# Reading a minibinder interface on a head-tail adaptor protein

The starting design is a 73-residue minibinder that sits against the head-tail adaptor protein of Halobellus limi. Its first two helices meet the target's N-terminal helix, while a loop and the start of its third helix reach a neighbouring sheet. All structures and outcomes here come from model predictions, not experiments.

Target: MSFFARFSNRVDQLISRAGVSCEIHREVSSGTDRYGKPVTSWQPVGSVTIADLGDGRDSSLSSTEMGRYRDDEFLVAFSLSADIQSDDRVIFYGDTYRVDTRKRFPTHYESVIRRVEE

Starting binder: MSRYEREMIRYLSEEIVRAVEEDPEDRRAMEREVDEYDSDDEETEGDKGRLFSKVILSVRRRLRRRRRRRRRR

Structure prediction before any mutation:
């Protein structure tokens, strides 16, 4: 058993305290149209608590109150038990972000999320 | 800015230091796993994880300070 994995419940508690609950949308196939083209739609599939791993320099503000004025991307952490996949979309701080590749660590996942433009 | 990231790092590092000071086998296991992550030939922050890297640095710093203050007996 990994030494750090023993702290996974503690990390989950800290993520829950530091993070925000975000709705997850996933692109789901609903068949093909009459021309054989795939038909997909974005469906809510649950939620995940996402902790912002901003630049921890000299900050006294909550990441939920952050005043980032050019935030096209965030580095975030979430639980190993979270049902979130690459290319899912999350509603984060009122905007929609796409989840890049998850990176697994002993106690949690980390990912970059990038704002989706129209 | 993430005040919560600082709290997470502090809290985790304190818990880990407490665990490894109570059990020498836990310390060896921790250092073995840390060496495996650090010996990755890739140098990017993404390979080690931002939270995990900062926690390990804080744990090592705390343990070094305690070693300097170690009392005989």
């Amino acid at each position: 058993m990994s030494f750090f994995a023993r702290f996974s419940n503690r990390v989950d508690q800290l993520i829950s305290r530091a993070g925000v609950s975000c709705e997850i949308h996933r692109e789901v196939s609903s068949g093909t149209d009459r021309y054989g083209k795939p038909v997909t739609s974005w469906q809510p599939v649950g939620s995940v608590t996402i902790a912002d791993l901003g630049d921890g320099r000299d900050s006294s503000l909550s990441s939920t109150e952050m005043g980032r004025y050019r935030d096209d991307e965030f580095l975030v952490a979430f639980s190993l038990s979270a049902d979130i996949q690459s290319d899912d979309r999350v509603i984060f701080y009122g905007d929609t972000y796409r989840v890049d590749t998850r990176k697994r660590f002993p106690t949690h996942y980390e990912s970059v999320i990038r704002r989706v433009e129209e | 800015m993430s005040r919560y990231e600082r709290e997470m790092i502090r809290y985790l590092s304190e818990e880990i230091v407490r665990a490894v000071e109570e059990d020498p086998e836990d310390r060896r296991a921790m250092e073995r796993e840390v060496d495996e992550y650090d010996s990755d030939d890739e140098e990017t922050e993404g390979d080690k994880g931002r939270l995990f890297s900062k926690v390990i640095l804080s744990v090592r710093r705390r343990l070094r300070r305690r070693r300097r203050r170690r009392r005989r007996r």

Mutations are always in the binder. Each variant is built on, and compared with, the best design so far, called the incumbent.

## Around the target's N-terminus and sheet

How does p.Glu33Leu + p.Val34Thr + p.Leu51Lys fare?

Result: It is predicted to be severely damaging. In the incumbent, Glu33 hydrogen-bonds to target Ser2 and the Phe3 backbone, Val34 touches target Phe4, and Leu51 rests on target His108. Leucine cannot make those side-chain bonds, and the other replacements add polarity. Any could matter, but the variant cannot be placed reliably.

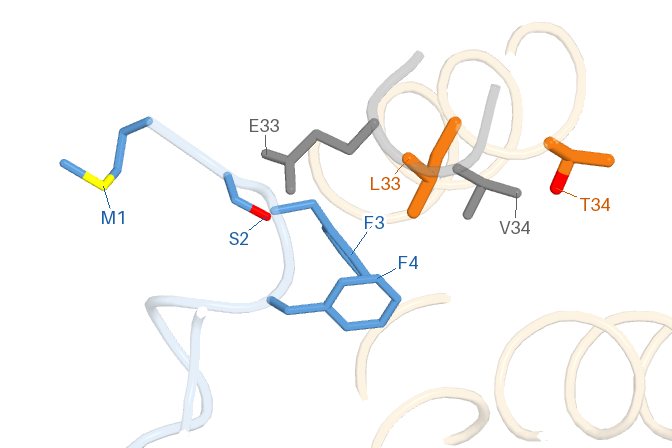
Binder p.Glu33Leu + p.Val34Thr near target Ser2, Phe3 and Phe4, with old side chains gray, new ones orange and target residues blue. Only one of the repeated predictions is pictured each time, with dashes for its possible hydrogen bonds; the description keeps to bonds found in a majority of the models.

What follows from p.Val20Gln + p.Arg50Glu?

Result: Predicted binding is greatly diminished, and the binding mode becomes uncertain. The original Val20 contacts target Phe3, while Arg50 lies on target Leu53 and Leu75 and bonds through its backbone to target Glu110. Placing an acid near that glutamate may be unfavourable, as may a polar amide beside the aromatic ring.

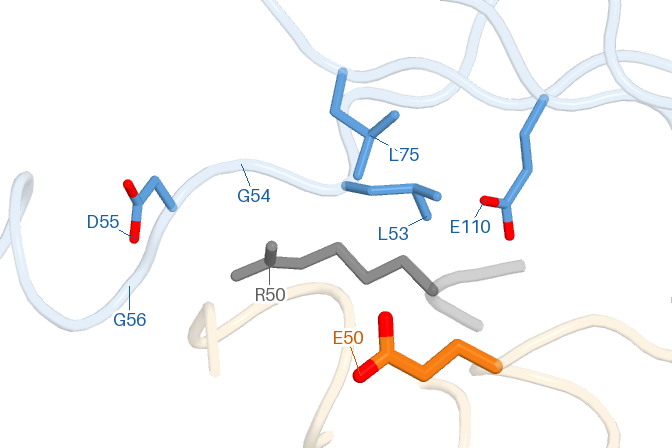
Binder p.Arg50Glu near target Leu53, Leu75 and Glu110.

## Along the target's N-terminal helix

What does p.Tyr11Trp + p.Tyr37Leu + p.Gly46Ala do?

Result: The combination is predicted to be tolerated, and the incumbent stays. Trp11 covers target Arg10 and Leu14 as tyrosine does, so the larger ring has no evident benefit. Leu37 gains contact with target Phe4, while position 46 loses its backbone hydrogen bond to target Lys103.

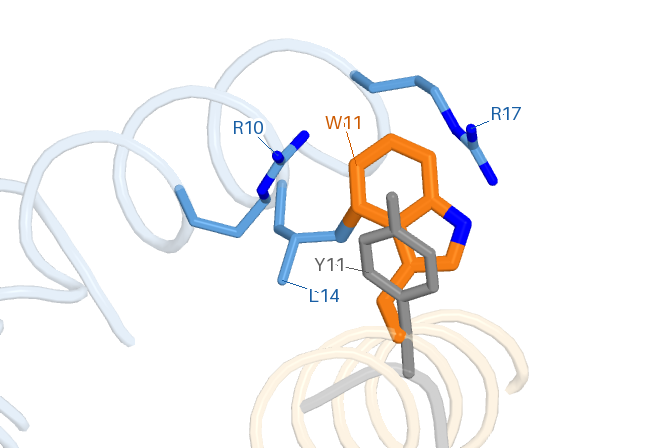
Binder p.Tyr11Trp beside target Arg10, Leu14 and Arg17.

How does p.Arg3Val + p.Arg6His + p.Met8Leu compare?

Result: Predicted binding is essentially unchanged. Val3 newly reaches target Ala18, and Leu8 replaces methionine against target Leu14, but binder Leu12 loses that same partner. Position 6 stays unengaged. The hydrophobic gains and losses may cancel.

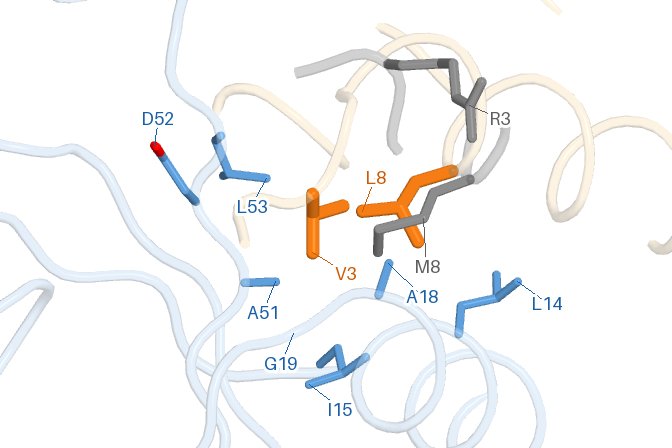
Binder p.Met8Leu + p.Arg3Val near target Leu14, Ile15 and Ala18.

And p.Arg3Ile + p.Glu7Gln?

Result: This pair is predicted to be neutral. Neither position holds a lasting contact before or after, which plausibly explains the indifference, although binder Ala29 now meets target Phe3.

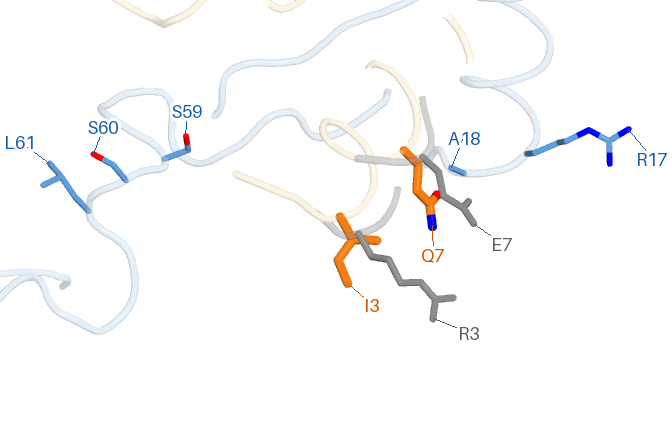
Binder p.Arg3Ile + p.Glu7Gln with target Arg17, Ala18 and Leu61.

What is the effect of p.Glu7His + p.Leu12Ala?

Result: It is predicted to diminish binding, and no dependable arrangement emerges. Glu7 has no stable partner, whereas Leu12 nestles among target Arg10, Val11 and Leu14. Alanine is probably too short to fill that space, though the two mutations are not separated.

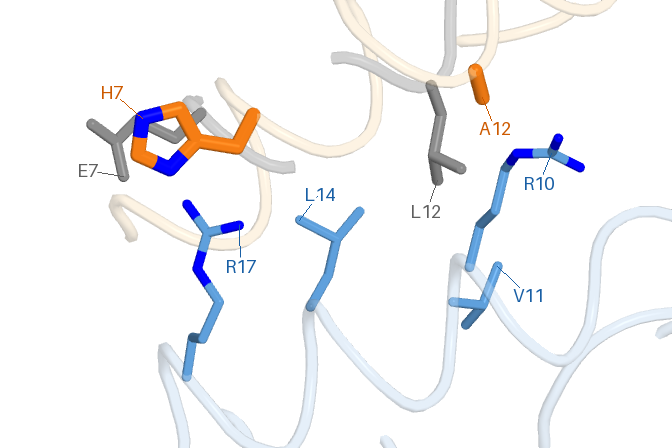
Binder p.Leu12Ala + p.Glu7His near target Arg10, Val11 and Leu14.

Where does p.Tyr11Asp + p.Asp26Leu + p.Lys48Arg leave the design?

Result: The set is predicted to be tolerated, with no gain. Asp11 only grazes target Arg10 and Leu14, which tyrosine covers. Leu26 trades the salt bridge with target Arg6 for nonpolar contact and keeps target Phe3. Position 48 still just brushes target Phe105. Neither the tyrosine ring nor the salt bridge appears essential.

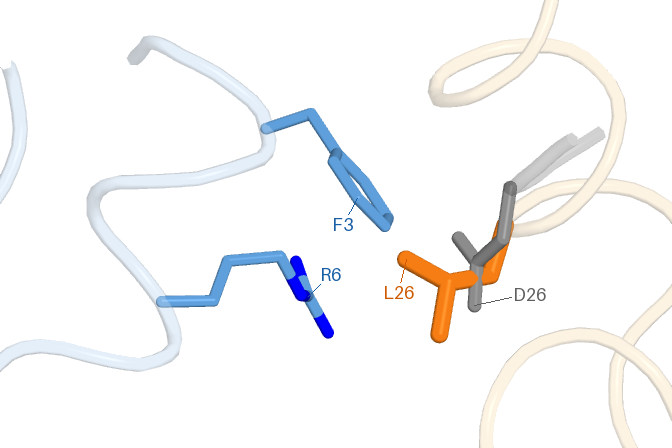
Binder p.Asp26Leu beside target Phe3 and Arg6.

## The binder's loop and third helix

How does p.Tyr37Leu + p.Leu51Asn perform?

Result: No appreciable change in binding is predicted. Leu37 finds target Pro106, while Asn51 gives up target His108 and the backbone bond to Glu110, touching target Leu53 instead. Binder Tyr4 gains contacts as binder Tyr11 and Leu12 leave target Leu14. Position 51 can evidently be polar in this setting.

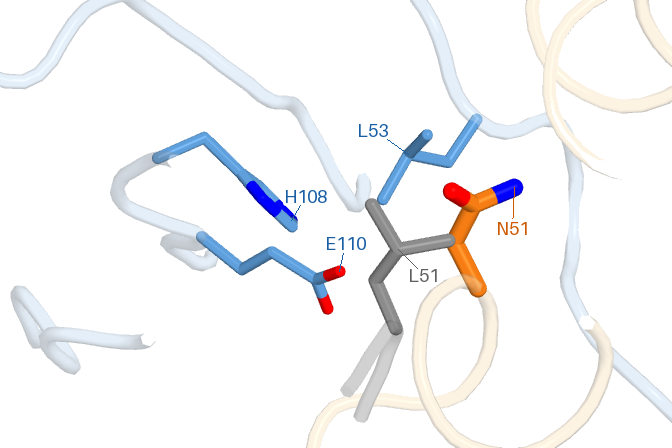
Binder p.Leu51Asn with target Leu53, His108 and Glu110.

What about p.Lys48Val + p.Phe52Ile?

Result: Both together are predicted to be tolerated, without displacing the incumbent. Position 48 remains marginal. Ile52 keeps target Phe4 but loses target Pro106, so in this pose an aliphatic side chain seems sufficient.

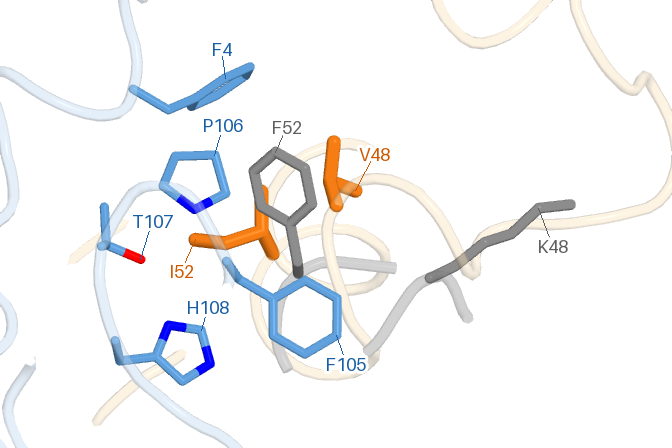
Binder p.Phe52Ile + p.Lys48Val near target Phe4, Phe105 and Pro106.

What happens with p.Asp47Leu + p.Arg50Thr?

Result: The pair is predicted to boost binding greatly and becomes the incumbent. Position 47 exchanges a salt bridge with target Lys103 for packing against target Phe105. Thr50 abandons arginine's partners, target Leu53, Leu75 and Glu110, for target Leu61 and Phe105. The binder shifts, and its Phe52 gains target His108 and a backbone hydrogen bond to target Glu110. Uncharged side chains plausibly settle better around the exposed aromatic ring, but neither mutation can be credited alone.

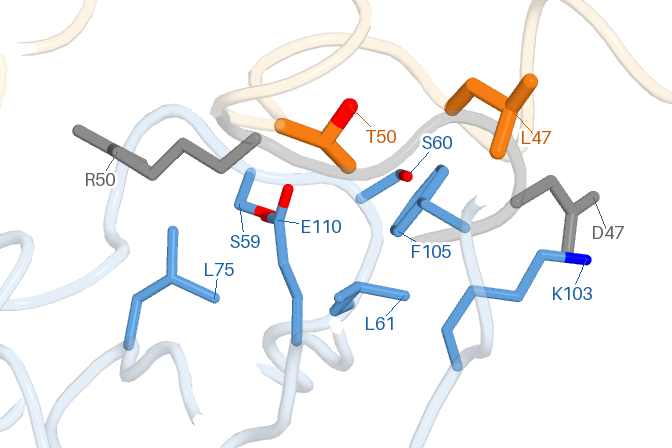
Binder p.Arg50Thr + p.Asp47Leu among target Leu61, Lys103, Phe105 and Glu110.

How does p.Tyr11Leu + p.Asp26Leu + p.Phe52Tyr measure up?

Result: Predicted binding stays level. Leu11 retains target Leu14, and Leu26 again replaces the salt bridge with packing on target Arg6. Tyr52 loses target His108 but preserves target Phe4, Phe105, Pro106 and the Glu110 bond, suggesting that either ring fits.

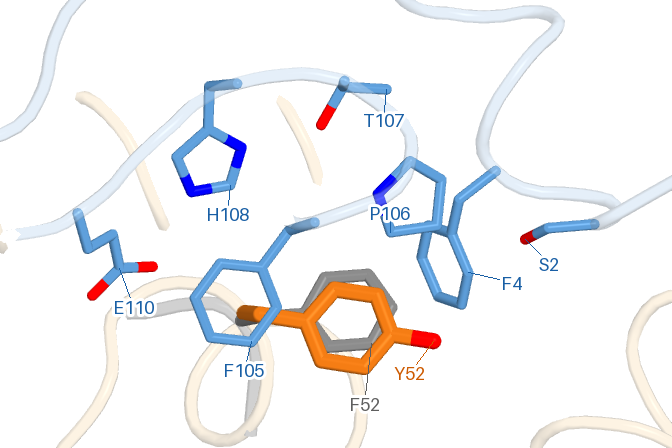
Binder p.Phe52Tyr near target Phe4, Phe105, Pro106 and His108.

## Across the helix and sheet surfaces

What comes of p.Glu5Met + p.Glu33Met + p.Lys48His?

Result: This variant is predicted to be damaging. Met5 keeps target Leu53. Met33 holds target Phe4 but forfeits glutamate's hydrogen bonds to target Ser2 and Phe3. His48 loses the backbone bonds that Lys48 makes to target Ser60 in the shifted pose. These missing polar links may explain the decline.

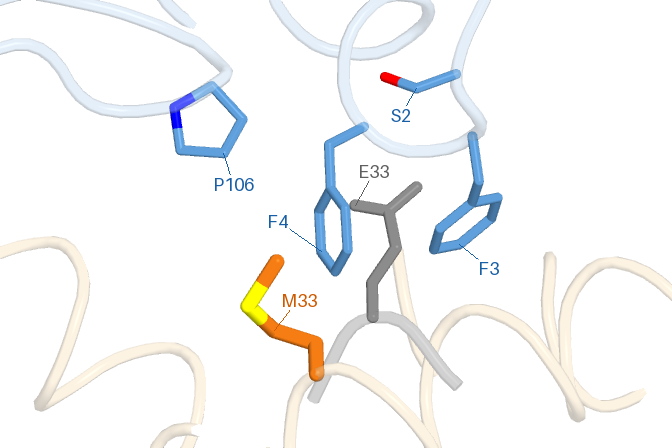
Binder p.Glu33Met beside target Ser2, Phe3 and Phe4.

How does p.Tyr4Leu + p.Glu7Arg + p.Tyr11Ile fare?

Result: Predicted to be advantageous, it takes over as incumbent. Leu4 keeps target Ala18 and adds Ala51, Ile11 retains target Leu14, and position 7 remains unengaged. Elsewhere, binder Tyr37 meets target Phe105, while binder Leu47 moves from that ring to target Lys103 and Ser111. Leucine may fit the two small alanines more snugly than tyrosine, though its contribution is not isolated.

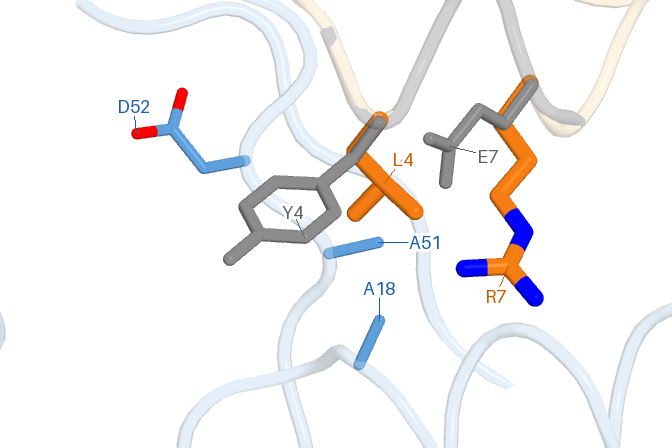
Binder p.Tyr4Leu + p.Glu7Arg with target Ala18, Ala51 and Asp52.

What does p.Glu5Ile + p.Asp26Asn + p.Phe52Leu change?

Result: Binding is predicted to diminish sharply. Ile5 still touches target Leu53, and Asn26 reduces the salt bridge with target Arg6 to a hydrogen bond. Leu52 keeps only target Phe4, losing Phe105, Pro106, His108 and the Glu110 bond as the binder shifts. Since leucine at 26 is tolerated, the missing ring is the likelier cause. Isoleucine at 52 is accepted in the starting pose, where that position has fewer contacts to lose.

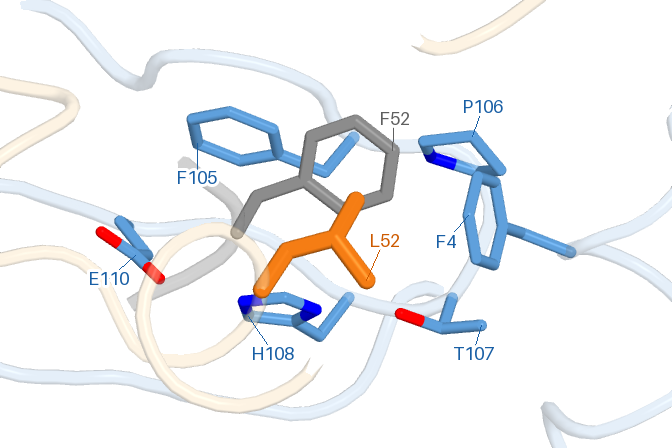
Binder p.Phe52Leu near target Phe4, Phe105, Pro106 and His108.

And p.Ala29Gln + p.Met30Phe?

Result: These are predicted to be tolerated, and the incumbent stands. Gln29 engages target Phe3 more fully than alanine, while Phe30 covers target Phe3 and Phe4 just as methionine does. Extra bulk here brings no apparent benefit.

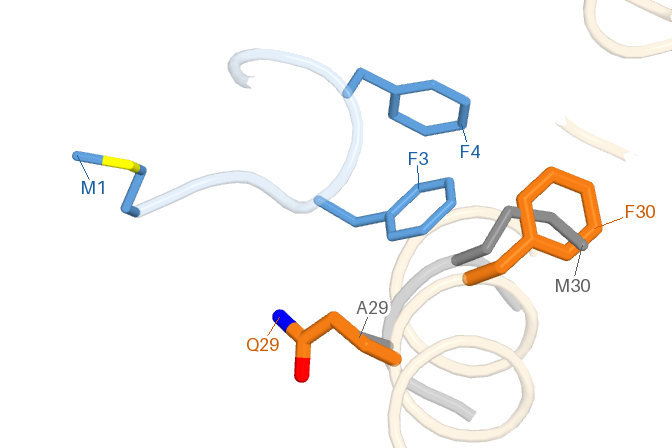
Binder p.Met30Phe + p.Ala29Gln beside target Phe3 and Phe4.

What is the outcome of p.Leu47Ile + p.Gly49Ala + p.Leu51Asp?

Result: The trio is predicted to be highly damaging, with no trustworthy placement on the target. In the incumbent, Leu47 contacts target Lys103 and Ser111, Gly49 skims target Leu75, and Leu51 meets target His108 and Glu110. Aspartate could repel that glutamate, while a branched isoleucine or the loss of glycine could strain the loop. These explanations remain unresolved.

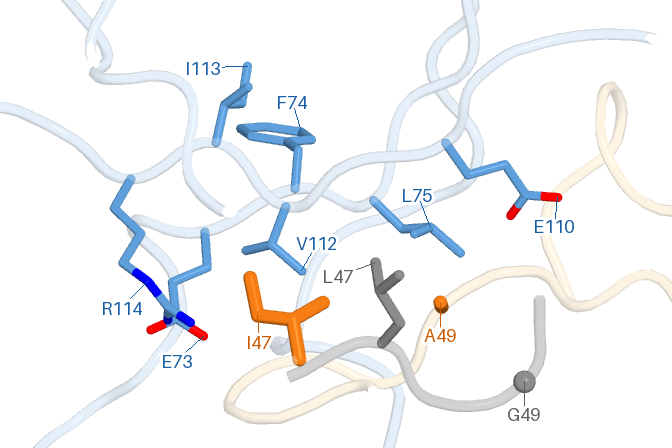
Binder p.Leu47Ile + p.Gly49Ala, overlaid on the incumbent's pose, near target Leu75, Glu110 and Val112.

## The interface as a whole

The best design carries p.Tyr4Leu + p.Glu7Arg + p.Tyr11Ile + p.Asp47Leu + p.Arg50Thr. It is predicted to bind far better than the start, with a confidently modelled interface.

Final binder: MSRLERRMIRILSEEIVRAVEEDPEDRRAMEREVDEYDSDDEETEGLKGTLFSKVILSVRRRLRRRRRRRRRR

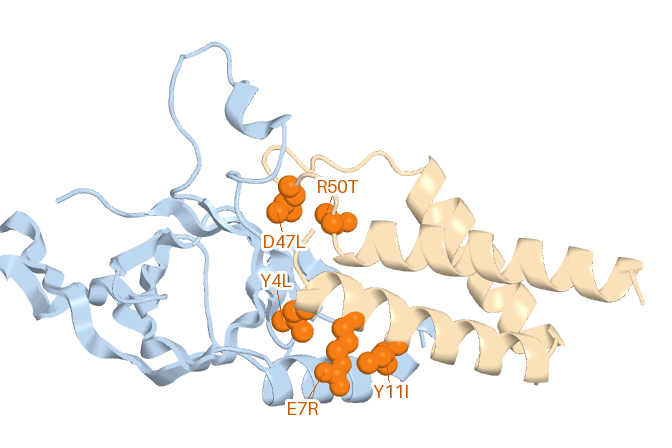
The final complex, with the target pale blue, the binder pale orange and side chains that differ from the start as orange spheres.

The predictions favor hydrophobic coverage of the target's N-terminal helix: binder Leu4 at target Ala18 and Ala51, binder Met8, Ile11 and Leu12 around target Leu14, and binder Ile16, Val20, Met30 and Val34 over the Phe3 and Phe4 patch. They also favor keeping binder Glu33 for its hydrogen bonds to the target's N-terminus.

At the sheet, they favor uncharged Leu47 and Thr50 together, followed by Leu51 and an aromatic residue at 52, whose backbones bond to target Glu110. Binder positions 3, 11 and 26 are permissive.

Changes best avoided, although seen only in combinations, are shrinking binder Leu12, making position 33 nonpolar, placing an acid at 50 or either charge at 51, and removing the ring at 52 once the loop carries Leu47 and Thr50.